The target was a UspA domain-containing protein from Paracoccaceae.

Target sequence: MYSKIIVPVALGGTGVGRGLVERARALLDRGGAIVLVHVMEPLPPYLAATLPREQLAGRRRDVLRKLESLGAGAGKVSVDYDIREGNAPSKILAAAQDHAADLILIGSHVPGFSDYFLGSTAARVVRHAQCSVLVER

Starting binder sequence: SKLEKKVKKEVKKVVKQNNLEKSKKLLQKVAVIYLHLIENEDSEEISKLAKRMFKIYDDFYKKVKELEASQ

Predicted complex (target, then binder):
């Protein structure tokens, strides 16, 4: 069905991300790949300067380890990892373009509002994507 | 949240003590807590806690800088 699926994920609990990975596996053509994308929130410079140097330097490595743990649940499916920093919708759209993805599979929610409404990231991705978008409820 | 209340209590205690070394150490701990929250941000509740923790950090940072300047 799809040859390259971008799956933007939040990192925590892993329950939501596992559901997205399982859905992506079901939609993937034989020989296709999943790209797990995480967009790190930028740290204000004065806060970054407060952090232990080791903690700051290891930030990207810690994200990768979490993504790899999530991707291990995809079984024999090819999984690539893409870590970006900045505005989440912009970086997700750029990742889809850079990987020549034919689907973005994204969660729908901003927790705390009604389940009826899309989160702002999902809404912006749907509005601007150059490929198909599946919003997982 | 219990975490937020504990951090606020510790910040208040350290600020009252007017001790620059302790204040800098706690400020760093608060920054680490904030980083942990945004790296594990997978619910609205965690997102809101992260925003409140950043506010605590920012307010405390300003007090530490004032104390540092006075020494």
């Amino acid at each position: 069905m799809y040859s390259k699926i971008i799956v933007p994920v939040a990192l925590g609990g892993t329950g939501v991300g596992r559901g997205l990975v399982e859905r992506a596996r079901a939609l993937l053509d034989r020989g296709g790949a999943i790209v797990l994308v995480h967009v790190m929130e930028p740290l204000p410079p004065y806060l970054a300067a407060t952090l232990p140097r080791e903690q700051l330097a290891g930030r990207r490595r810690d994200v990768l380890r979490k993504l790899e743990s999530l991707g291990a649940g995809a079984g024999k499916v090819s999984v690539d990892y893409d870590i970006r920093e900045g505005n989440a919708p912009s970086k997700i759209l750029a990742a889809a373009q850079d990987h020549a993805a034919d689907l973005i599979l994204i969660g729908s929610h901003v927790p705390g509002f009604s389940d009826y409404f899309l989160g702002s990231t999902a809404a912006r991705v749907v509005r601007h994507a150059q490929c198909s978008v599946l919003v997982e409820r | 949240s219990k975490l937020e209340k504990k951090v606020k209590k510790e910040v208040k205690k350290v600020v009252k003590q007017n001790n620059l070394e302790k204040s800098k150490k706690l400020l760093q701990k608060v920054a680490v807590i904030y980083l942990h929250l945004i790296e594990n941000e997978d619910s609205e509740e965690i997102s809101k806690l992260a925003k409140r923790m950043f506010k605590i950090y920012d307010d405390f940072y300003k007090k530490v800088k004032e104390l540092e300047a006075s020494q």

All structures and changes in binding described here were predicted computationally, not measured.

## Variant 1: Gln28 to Glu

In the starting binder, Gln28 on helix 2 lay against target Thr50 and Pro52 and hydrogen-bonded to the Thr50 backbone. Swapping it to Glu left predicted affinity about the same, so the starting design remained the incumbent, or best design so far.

Glu28 still touched Pro52 but no longer engaged Thr50, consistent with a carboxylate lacking the amide's hydrogen-bond donor. Binder Glu39 gained a contact with target Arg59. The lost bond appeared to be either minor or compensated.

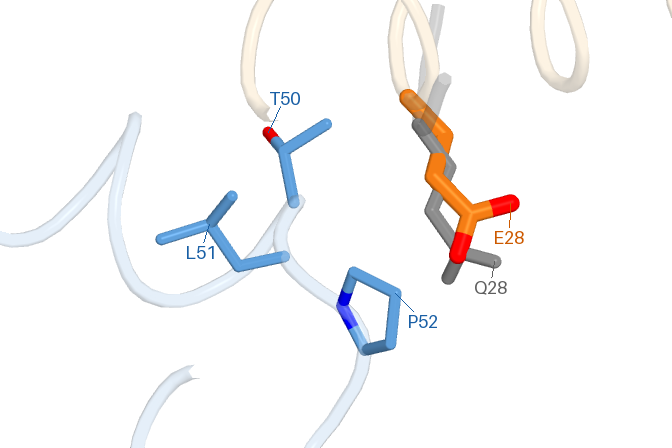
Gln28 to Glu beside target Thr50, Leu51 and Pro52, with the old side chain in gray, the new one in orange and target residues in blue. Only one of the repeated predictions is pictured each time, with dashes for its possible hydrogen bonds; the text follows the consensus of the predictions, so the two can differ.

## Variant 2: Asp58 to Tyr

Binder Asp58, which hydrogen-bonded from helix 3 to target Tyr46, was swapped to Tyr. Predicted affinity fell sharply, and the swap was dropped.

Tyr58 rested against Tyr46 without a hydrogen bond. On helix 2, binder Gln28 lost its hold on target Thr50, and binder Ala31 parted from target Leu47. The bulky ring probably disturbed the seating of both helices besides removing a polar contact.

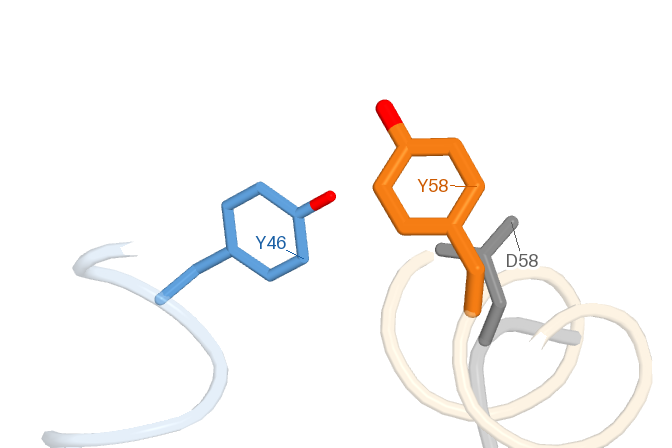
Asp58 to Tyr, shown with target Tyr46.

## Variant 3: Gln28 to Glu and Tyr57 to Phe

Gln28 to Glu, at the contact with target Thr50 and Pro52, was paired with Tyr57 to Phe on helix 3. Binder Tyr57 had packed against target Tyr46, Leu47 and Thr50, hydrogen-bonding to Thr50 and the Tyr46 backbone. Predicted affinity was essentially unchanged, and the incumbent stayed.

Glu28 again touched only Pro52. Phe57 preserved the ring's packing without the hydrogen bonds, which suggested that the hydroxyl was dispensable.

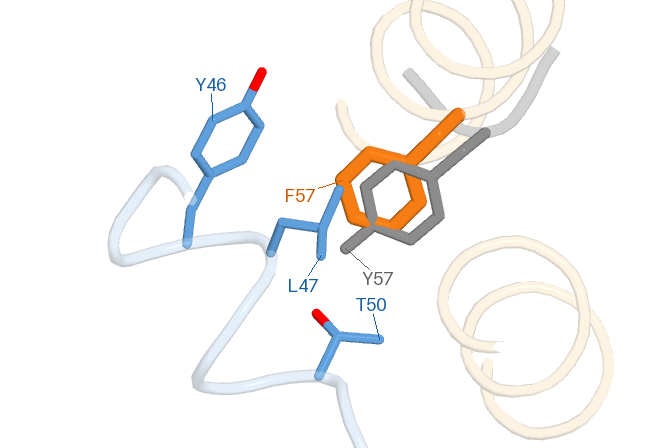
Tyr57 to Phe among target Tyr46, Leu47 and Thr50.

## Variant 4: Leu27 to Asp and Glu44 to Ser

This variant combined Leu27 to Asp on helix 2 with Glu44 to Ser in the following loop. Binder Leu27 had touched target Thr50, whereas Glu44 had no consistent partner. A large fall in predicted affinity followed, and neither swap was kept.

The binder could no longer be placed reliably on the target. Putting a charge at a nonpolar contact was a plausible cause, although the two swaps were not tested separately.

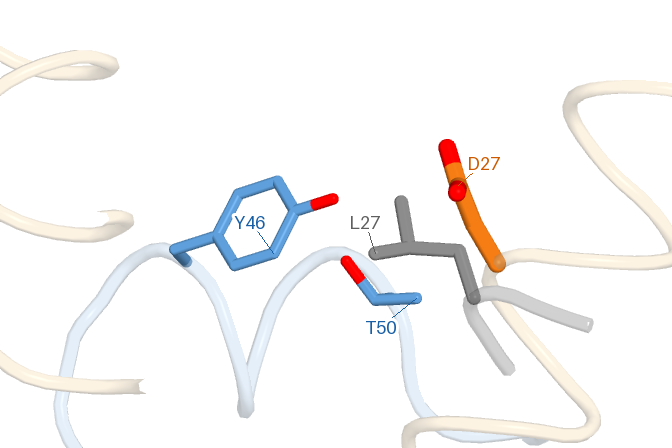
Leu27 to Asp near target Tyr46 and Thr50.

## Variant 5: Val32 to Phe and Tyr61 to Leu

Binder Val32, on helix 2 against target Pro52 and Gln55, became Phe, while binder Tyr61, on helix 3 against target Tyr46, became Leu. Predicted affinity fell, leaving the incumbent in place.

Phe32 kept Gln55 but lost Pro52, Leu61 still reached Tyr46, and binder Leu35 came away from target Leu51. Either crowding at position 32 or the missing ring at position 61 could have been responsible.

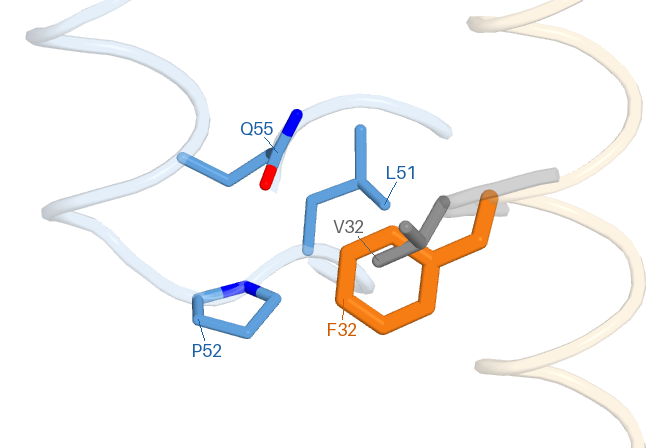
Val32 to Phe beside target Leu51, Pro52 and Gln55.

## Variant 6: Glu44 to Asp

The binder's loop residue Glu44, which had no lasting contact with the target, was shortened to Asp. Predicted affinity held level, and the swap was not adopted.

Asp44 touched target Val110. A carboxylate offers little to a nonpolar side chain, which may explain why the contact brought no evident benefit.

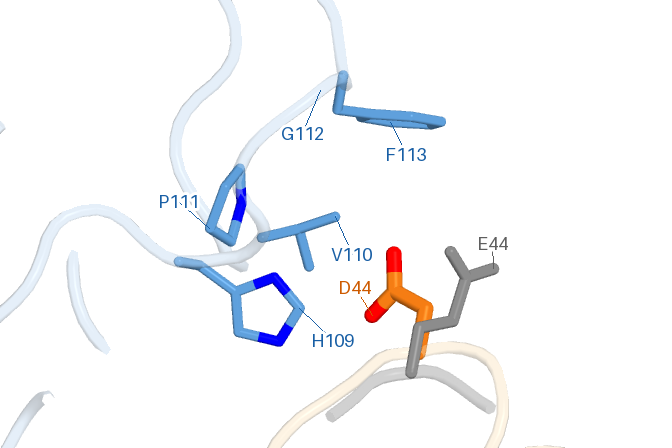
Glu44 to Asp alongside the target segment from His109 to Phe113.

## Variant 7: Leu35 to Tyr and Glu39 to Val

Helix 2 received two swaps, Leu35 to Tyr and Glu39 to Val. Binder Leu35 had nestled among target Leu43, Leu51, Gln55 and Arg59, while Glu39 only grazed target Leu11, Arg59 and Lys66. With both in place, predicted affinity fell, and the pair was discarded.

Tyr35 hydrogen-bonded to target Asp62 but lost Leu43, and Val39 lay against Lys66. Binder His36 gained a hydrogen bond to target Gln55, while binder Ala31 lost target Leu47. The new polar contacts may not have repaid the lost nonpolar packing, though neither swap could be blamed alone.

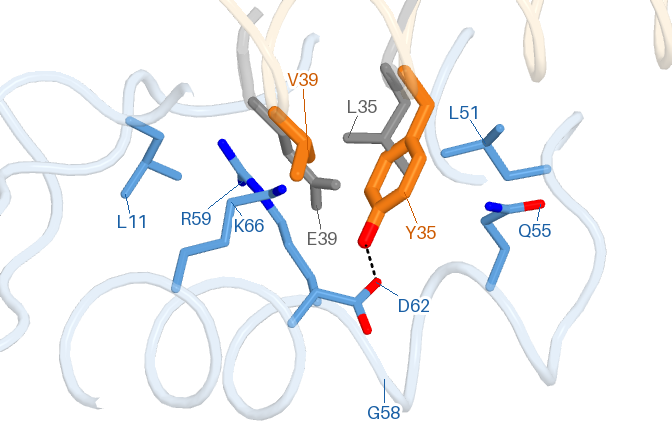
Leu35 to Tyr and Glu39 to Val, with target residues including Leu51, Gln55, Arg59, Asp62 and Lys66.

## Variant 8: Tyr34 to His

Binder Tyr34, on helix 2 against target Leu47, was swapped to His. Predicted affinity fell steeply, and the incumbent was retained.

No dependable bound arrangement emerged, so new contacts could not be assigned. The smaller, more polar ring presumably covered Leu47 less well.

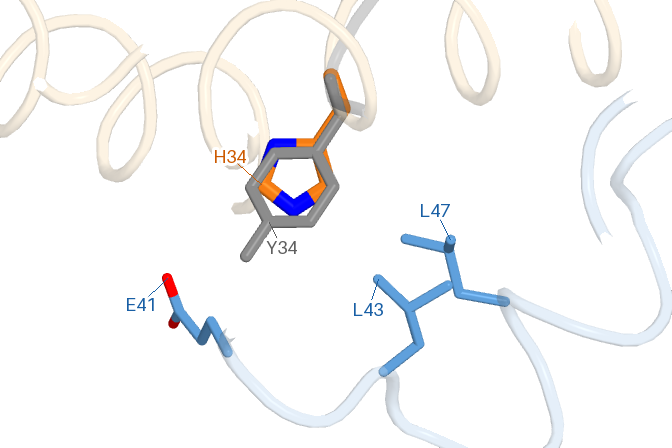
Tyr34 to His, overlaid on the incumbent's pose, with target Glu41, Leu43 and Leu47.

## Variant 9: Leu35 to Phe

Leu35 to Phe placed an aromatic ring at the binder's contact with target Leu43, Leu51, Gln55 and Arg59. There was no appreciable change in predicted affinity, so Leu stayed.

Phe35 touched the same residues, including the Leu43 that Tyr35 had lost. The site seemed to accommodate a larger nonpolar group without rewarding it.

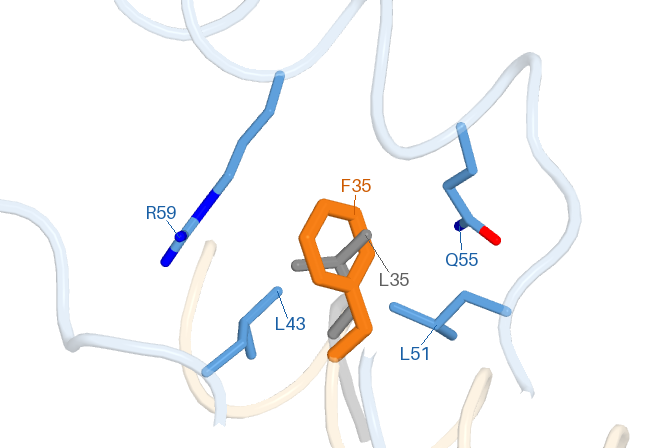
Leu35 to Phe among target Leu43, Leu51, Gln55 and Arg59.

## Variant 10: Glu44 to Ala and Tyr57 to Glu

Glu44 to Ala altered the binder's unengaged loop position, and Tyr57 to Glu removed the ring lying on target Tyr46, Leu47 and Thr50. Predicted affinity fell far below the incumbent's, and both swaps were rejected.

The modelled complex was too uncertain for its contacts to be read. Replacing a well-packed ring with a charge seemed the likelier cause, but a contribution from Ala44 was not excluded.

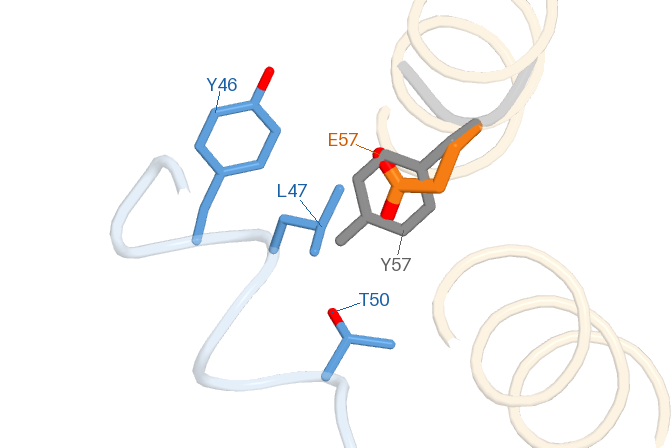
Tyr57 to Glu, overlaid on the incumbent's pose, with target Tyr46, Leu47 and Thr50.

## Variant 11: Leu35 to Met

Binder Leu35, in contact with target Leu43, Leu51, Gln55 and Arg59, was swapped to Met. Predicted affinity rose, and this variant became the incumbent.

Met35 kept all of those partners except Leu51, which binder Val32 picked up. Binder Tyr34 also reached target Leu43, and binder Glu39 hydrogen-bonded to target His38. The flexible, unbranched side chain may have let its neighbours on helix 2 settle more closely.

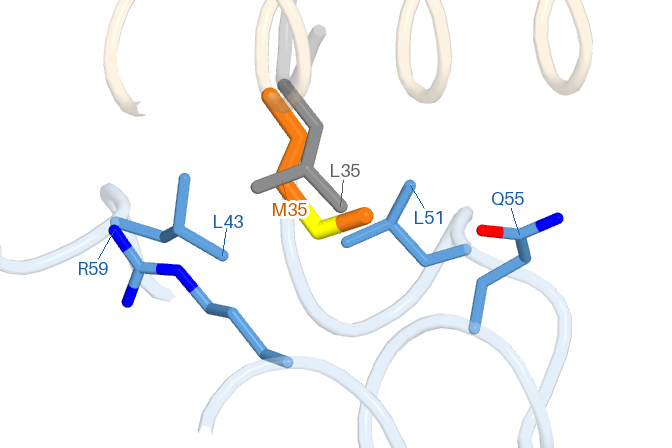
Leu35 to Met, shown with target Leu43, Leu51, Gln55 and Arg59.

## Variant 12: Glu39 to Asp and Tyr57 to Phe

Glu39 to Asp and Tyr57 to Phe were added to the Met35 design. There, binder Glu39 had hydrogen-bonded to target His38, formed a salt bridge with Arg59 and touched Val63. Binder Tyr57 had its original packing and hydrogen bonds around target Tyr46, Leu47 and Thr50. The result was a rise in predicted affinity, and both swaps were carried forward.

Asp39 gave up His38 and Val63 but packed against Arg59 and kept the salt bridge. Phe57 retained only the ring's packing, and binder Gln28 lost its bond to the target's Thr50 backbone. A better fit of the shorter acid to Arg59 was possible, but the contacts did not clearly explain the gain, and Asp39 was never tested alone.

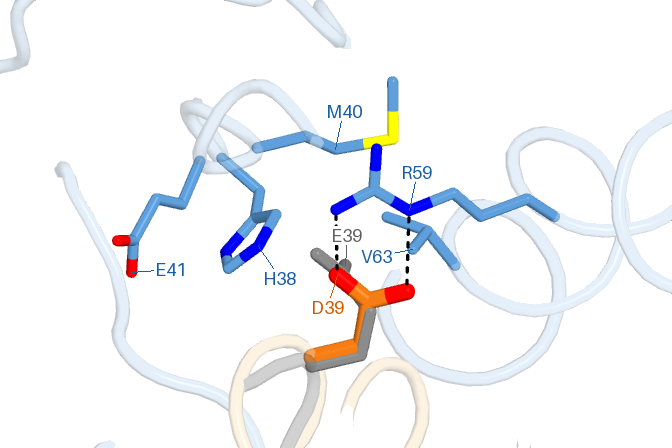
Glu39 to Asp near target His38, Met40, Glu41, Arg59 and Val63.

## Variant 13: Gln28 to Ser

Binder Gln28, by now simply resting on target Thr50 and Pro52, was swapped to Ser. Predicted affinity scarcely moved, and Gln was kept.

Ser28 traded that packing for a hydrogen bond to the Thr50 backbone. Binder Tyr61 gained contact with Thr50 as binder Ala31 lost it. These exchanges apparently balanced out, in keeping with the earlier tolerance of Glu here.

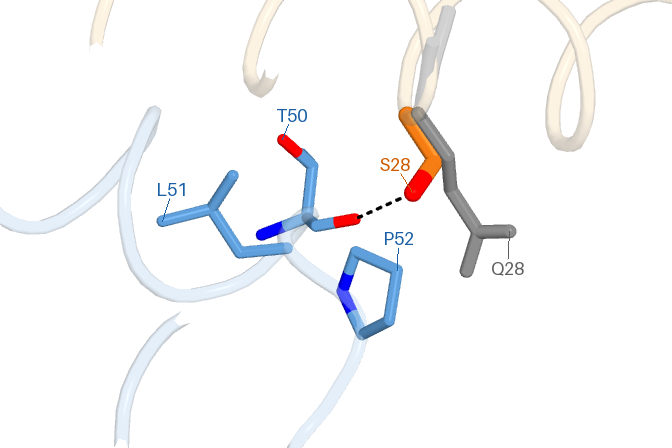
Gln28 to Ser beside target Thr50, Leu51 and Pro52.

## Variant 14: Met35 to Leu and Glu44 to Leu

Met35 to Leu was combined with Glu44 to Leu. Binder Met35 had touched target Leu43, Gln55 and Arg59, while Glu44 still lacked a stable partner. Predicted affinity rose, making this variant the incumbent.

Leu35 packed against target Leu43, Leu51 and Arg59. Leu44 reached a largely nonpolar patch formed by target Pro8, Val9, Ala10, Ile106 and Thr121. Nearby, binder Glu41 made a backbone-to-backbone hydrogen bond with target Gly12, and binder Glu45 bonded to target Ser120. Since Met had earlier outperformed Leu at position 35, anchoring of the loop by Leu44 was the likelier source of the gain, although that swap was not isolated.

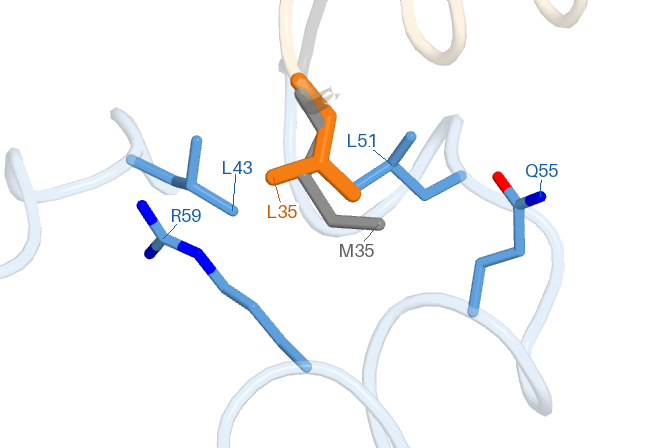
Met35 to Leu among target Leu43, Leu51, Gln55 and Arg59.

## Variant 15: Leu35 to Ile and Asp39 to Trp

Leu35 to Ile changed the binder's contact with target Leu43, Leu51 and Arg59. Asp39 to Trp replaced an acid that had formed a salt bridge with target Arg59 and a backbone hydrogen bond to Lys66. Predicted affinity fell, and neither swap was retained.

Ile35 touched target Gln55 in place of Arg59. Trp39 lay against target Leu56 and Arg59, and its backbone bonded to the latter. The missing salt bridge may have mattered, as may the poorer suitability of β-branched Ile for a helix.

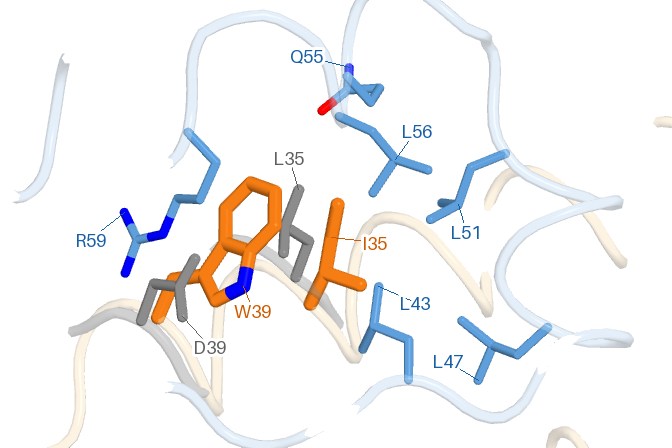
Leu35 to Ile and Asp39 to Trp, with target residues including Leu43, Leu51, Gln55, Leu56 and Arg59.

## Variant 16: Val15 to Glu and Asp42 to Glu

Binder Val15, on helix 1 with no regular target contact, and Asp42, in the loop and hydrogen-bonded to the backbone of target Gly13, both became Glu. A fall in predicted affinity left the incumbent standing.

Glu15 remained unengaged, while Glu42 bonded to the backbones of target Gly13 and Thr14. However, binder Leu44 lost target Pro8 and Val9, and binder Glu41 lost its bond to target Gly12 and approached the target's like-charged Glu41. The longer acid may have displaced the loop, though an effect of Glu15 on the binder's fold remained possible.

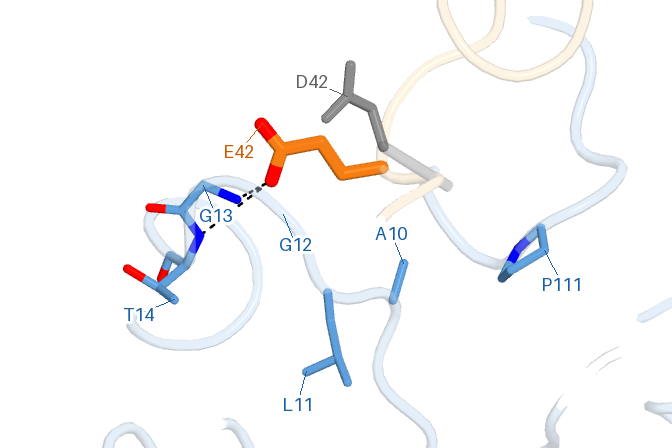
Asp42 to Glu beside target residues Ala10 through Thr14 and Pro111.

## Variant 17: Phe57 to Leu

Binder Phe57, lying against target Tyr46, Leu47 and Thr50, was swapped to Leu. Predicted affinity fell by a wide margin, and Phe was kept.

Leu57 reached only Leu47. Binder Ala31 lost that residue, and the hydrogen bonds from binder Gln28 and Glu41 to the target backbone disappeared. Hydrophobicity alone seemed insufficient, with the breadth of an aromatic ring probably needed to span this surface.

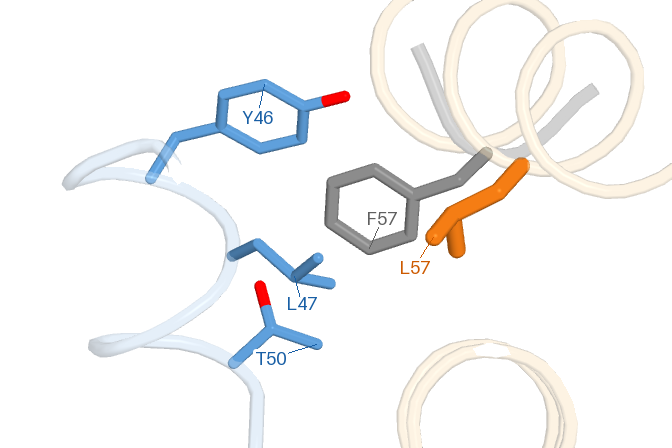
Phe57 to Leu, shown with target Tyr46, Leu47 and Thr50.

## Variant 18: Glu45 to Ala and Phe57 to Arg

Glu45 to Ala trimmed a binder loop residue that had touched target Val110 and hydrogen-bonded to Ser120 and Thr121. Phe57 to Arg replaced the ring on target Tyr46, Leu47 and Thr50. The fall in predicted affinity was large, and the incumbent was unchanged.

Ala45 only brushed Ser120 and Thr121. Arg57 touched Leu47 and hydrogen-bonded to Thr50 and the Tyr46 backbone, but binder Leu27 and Gln28 lost Thr50. Hydrogen bonds apparently could not stand in for the ring, although the weakened loop contacts may have shared the blame.

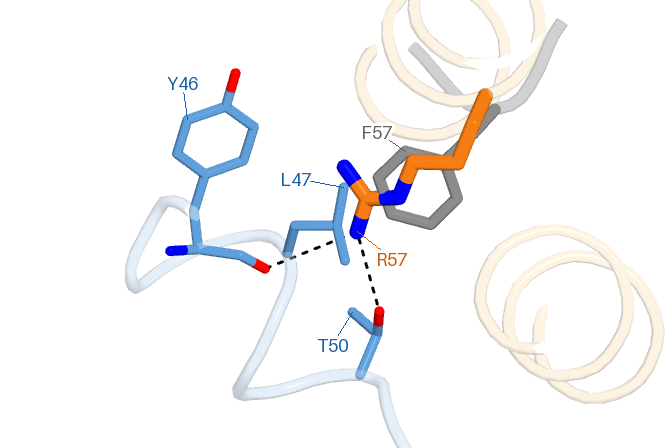
Phe57 to Arg near target Tyr46, Leu47 and Thr50.

## The final design and what the predictions favored

Variant 14 was the best design overall, with predicted affinity far above that of the start. Its net swaps were Glu39 to Asp, Glu44 to Leu and Tyr57 to Phe, position 35 having returned to Leu.

Final binder sequence: SKLEKKVKKEVKKVVKQNNLEKSKKLLQKVAVIYLHLIDNEDSLEISKLAKRMFKIFDDFYKKVKELEASQ

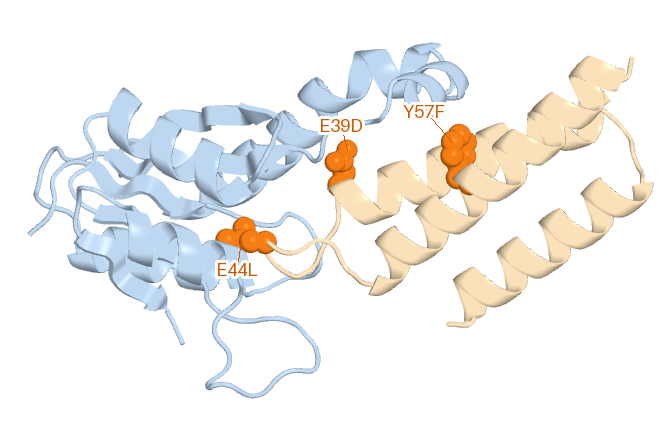
The whole final complex, with the target in pale blue, the binder in pale orange and side chains differing from the start as orange spheres.

In this confidently modelled complex, binder helices 2 and 3 covered the target surface around Tyr46, Leu47, Thr50 and Leu51. There the predictions favored an aromatic ring, Phe or Tyr, at binder position 57, along with Tyr over His at 34 and the small, hydrogen-bonding Asp over Tyr at 58. Position 35 suited a nonpolar side chain, with Met ahead of Leu and Phe in single swaps. Binder Leu27, Ala31, Val32 and Tyr61 completed the packing, while position 28 tolerated Gln, Glu or Ser.

Beyond that surface, the favored design placed a short acid at binder position 39 against target Arg59, and Leu at 44 on the patch around target Val9 and Ile106. Binder Asp42 and Glu45 added hydrogen bonds to target Gly13, Ser120 and Thr121. Support for these positions came from paired swaps and was therefore less direct.

The predictions argued most strongly against losing the ring at binder position 57, or placing His at 34 or Tyr at 58. Paired swaps also cautioned against a charge at 27, extra bulk at 32, Tyr or Ile at 35, removing the acid at 39 or 45, and lengthening it at 42. New hydrogen bonds generally did not make up for lost nonpolar packing.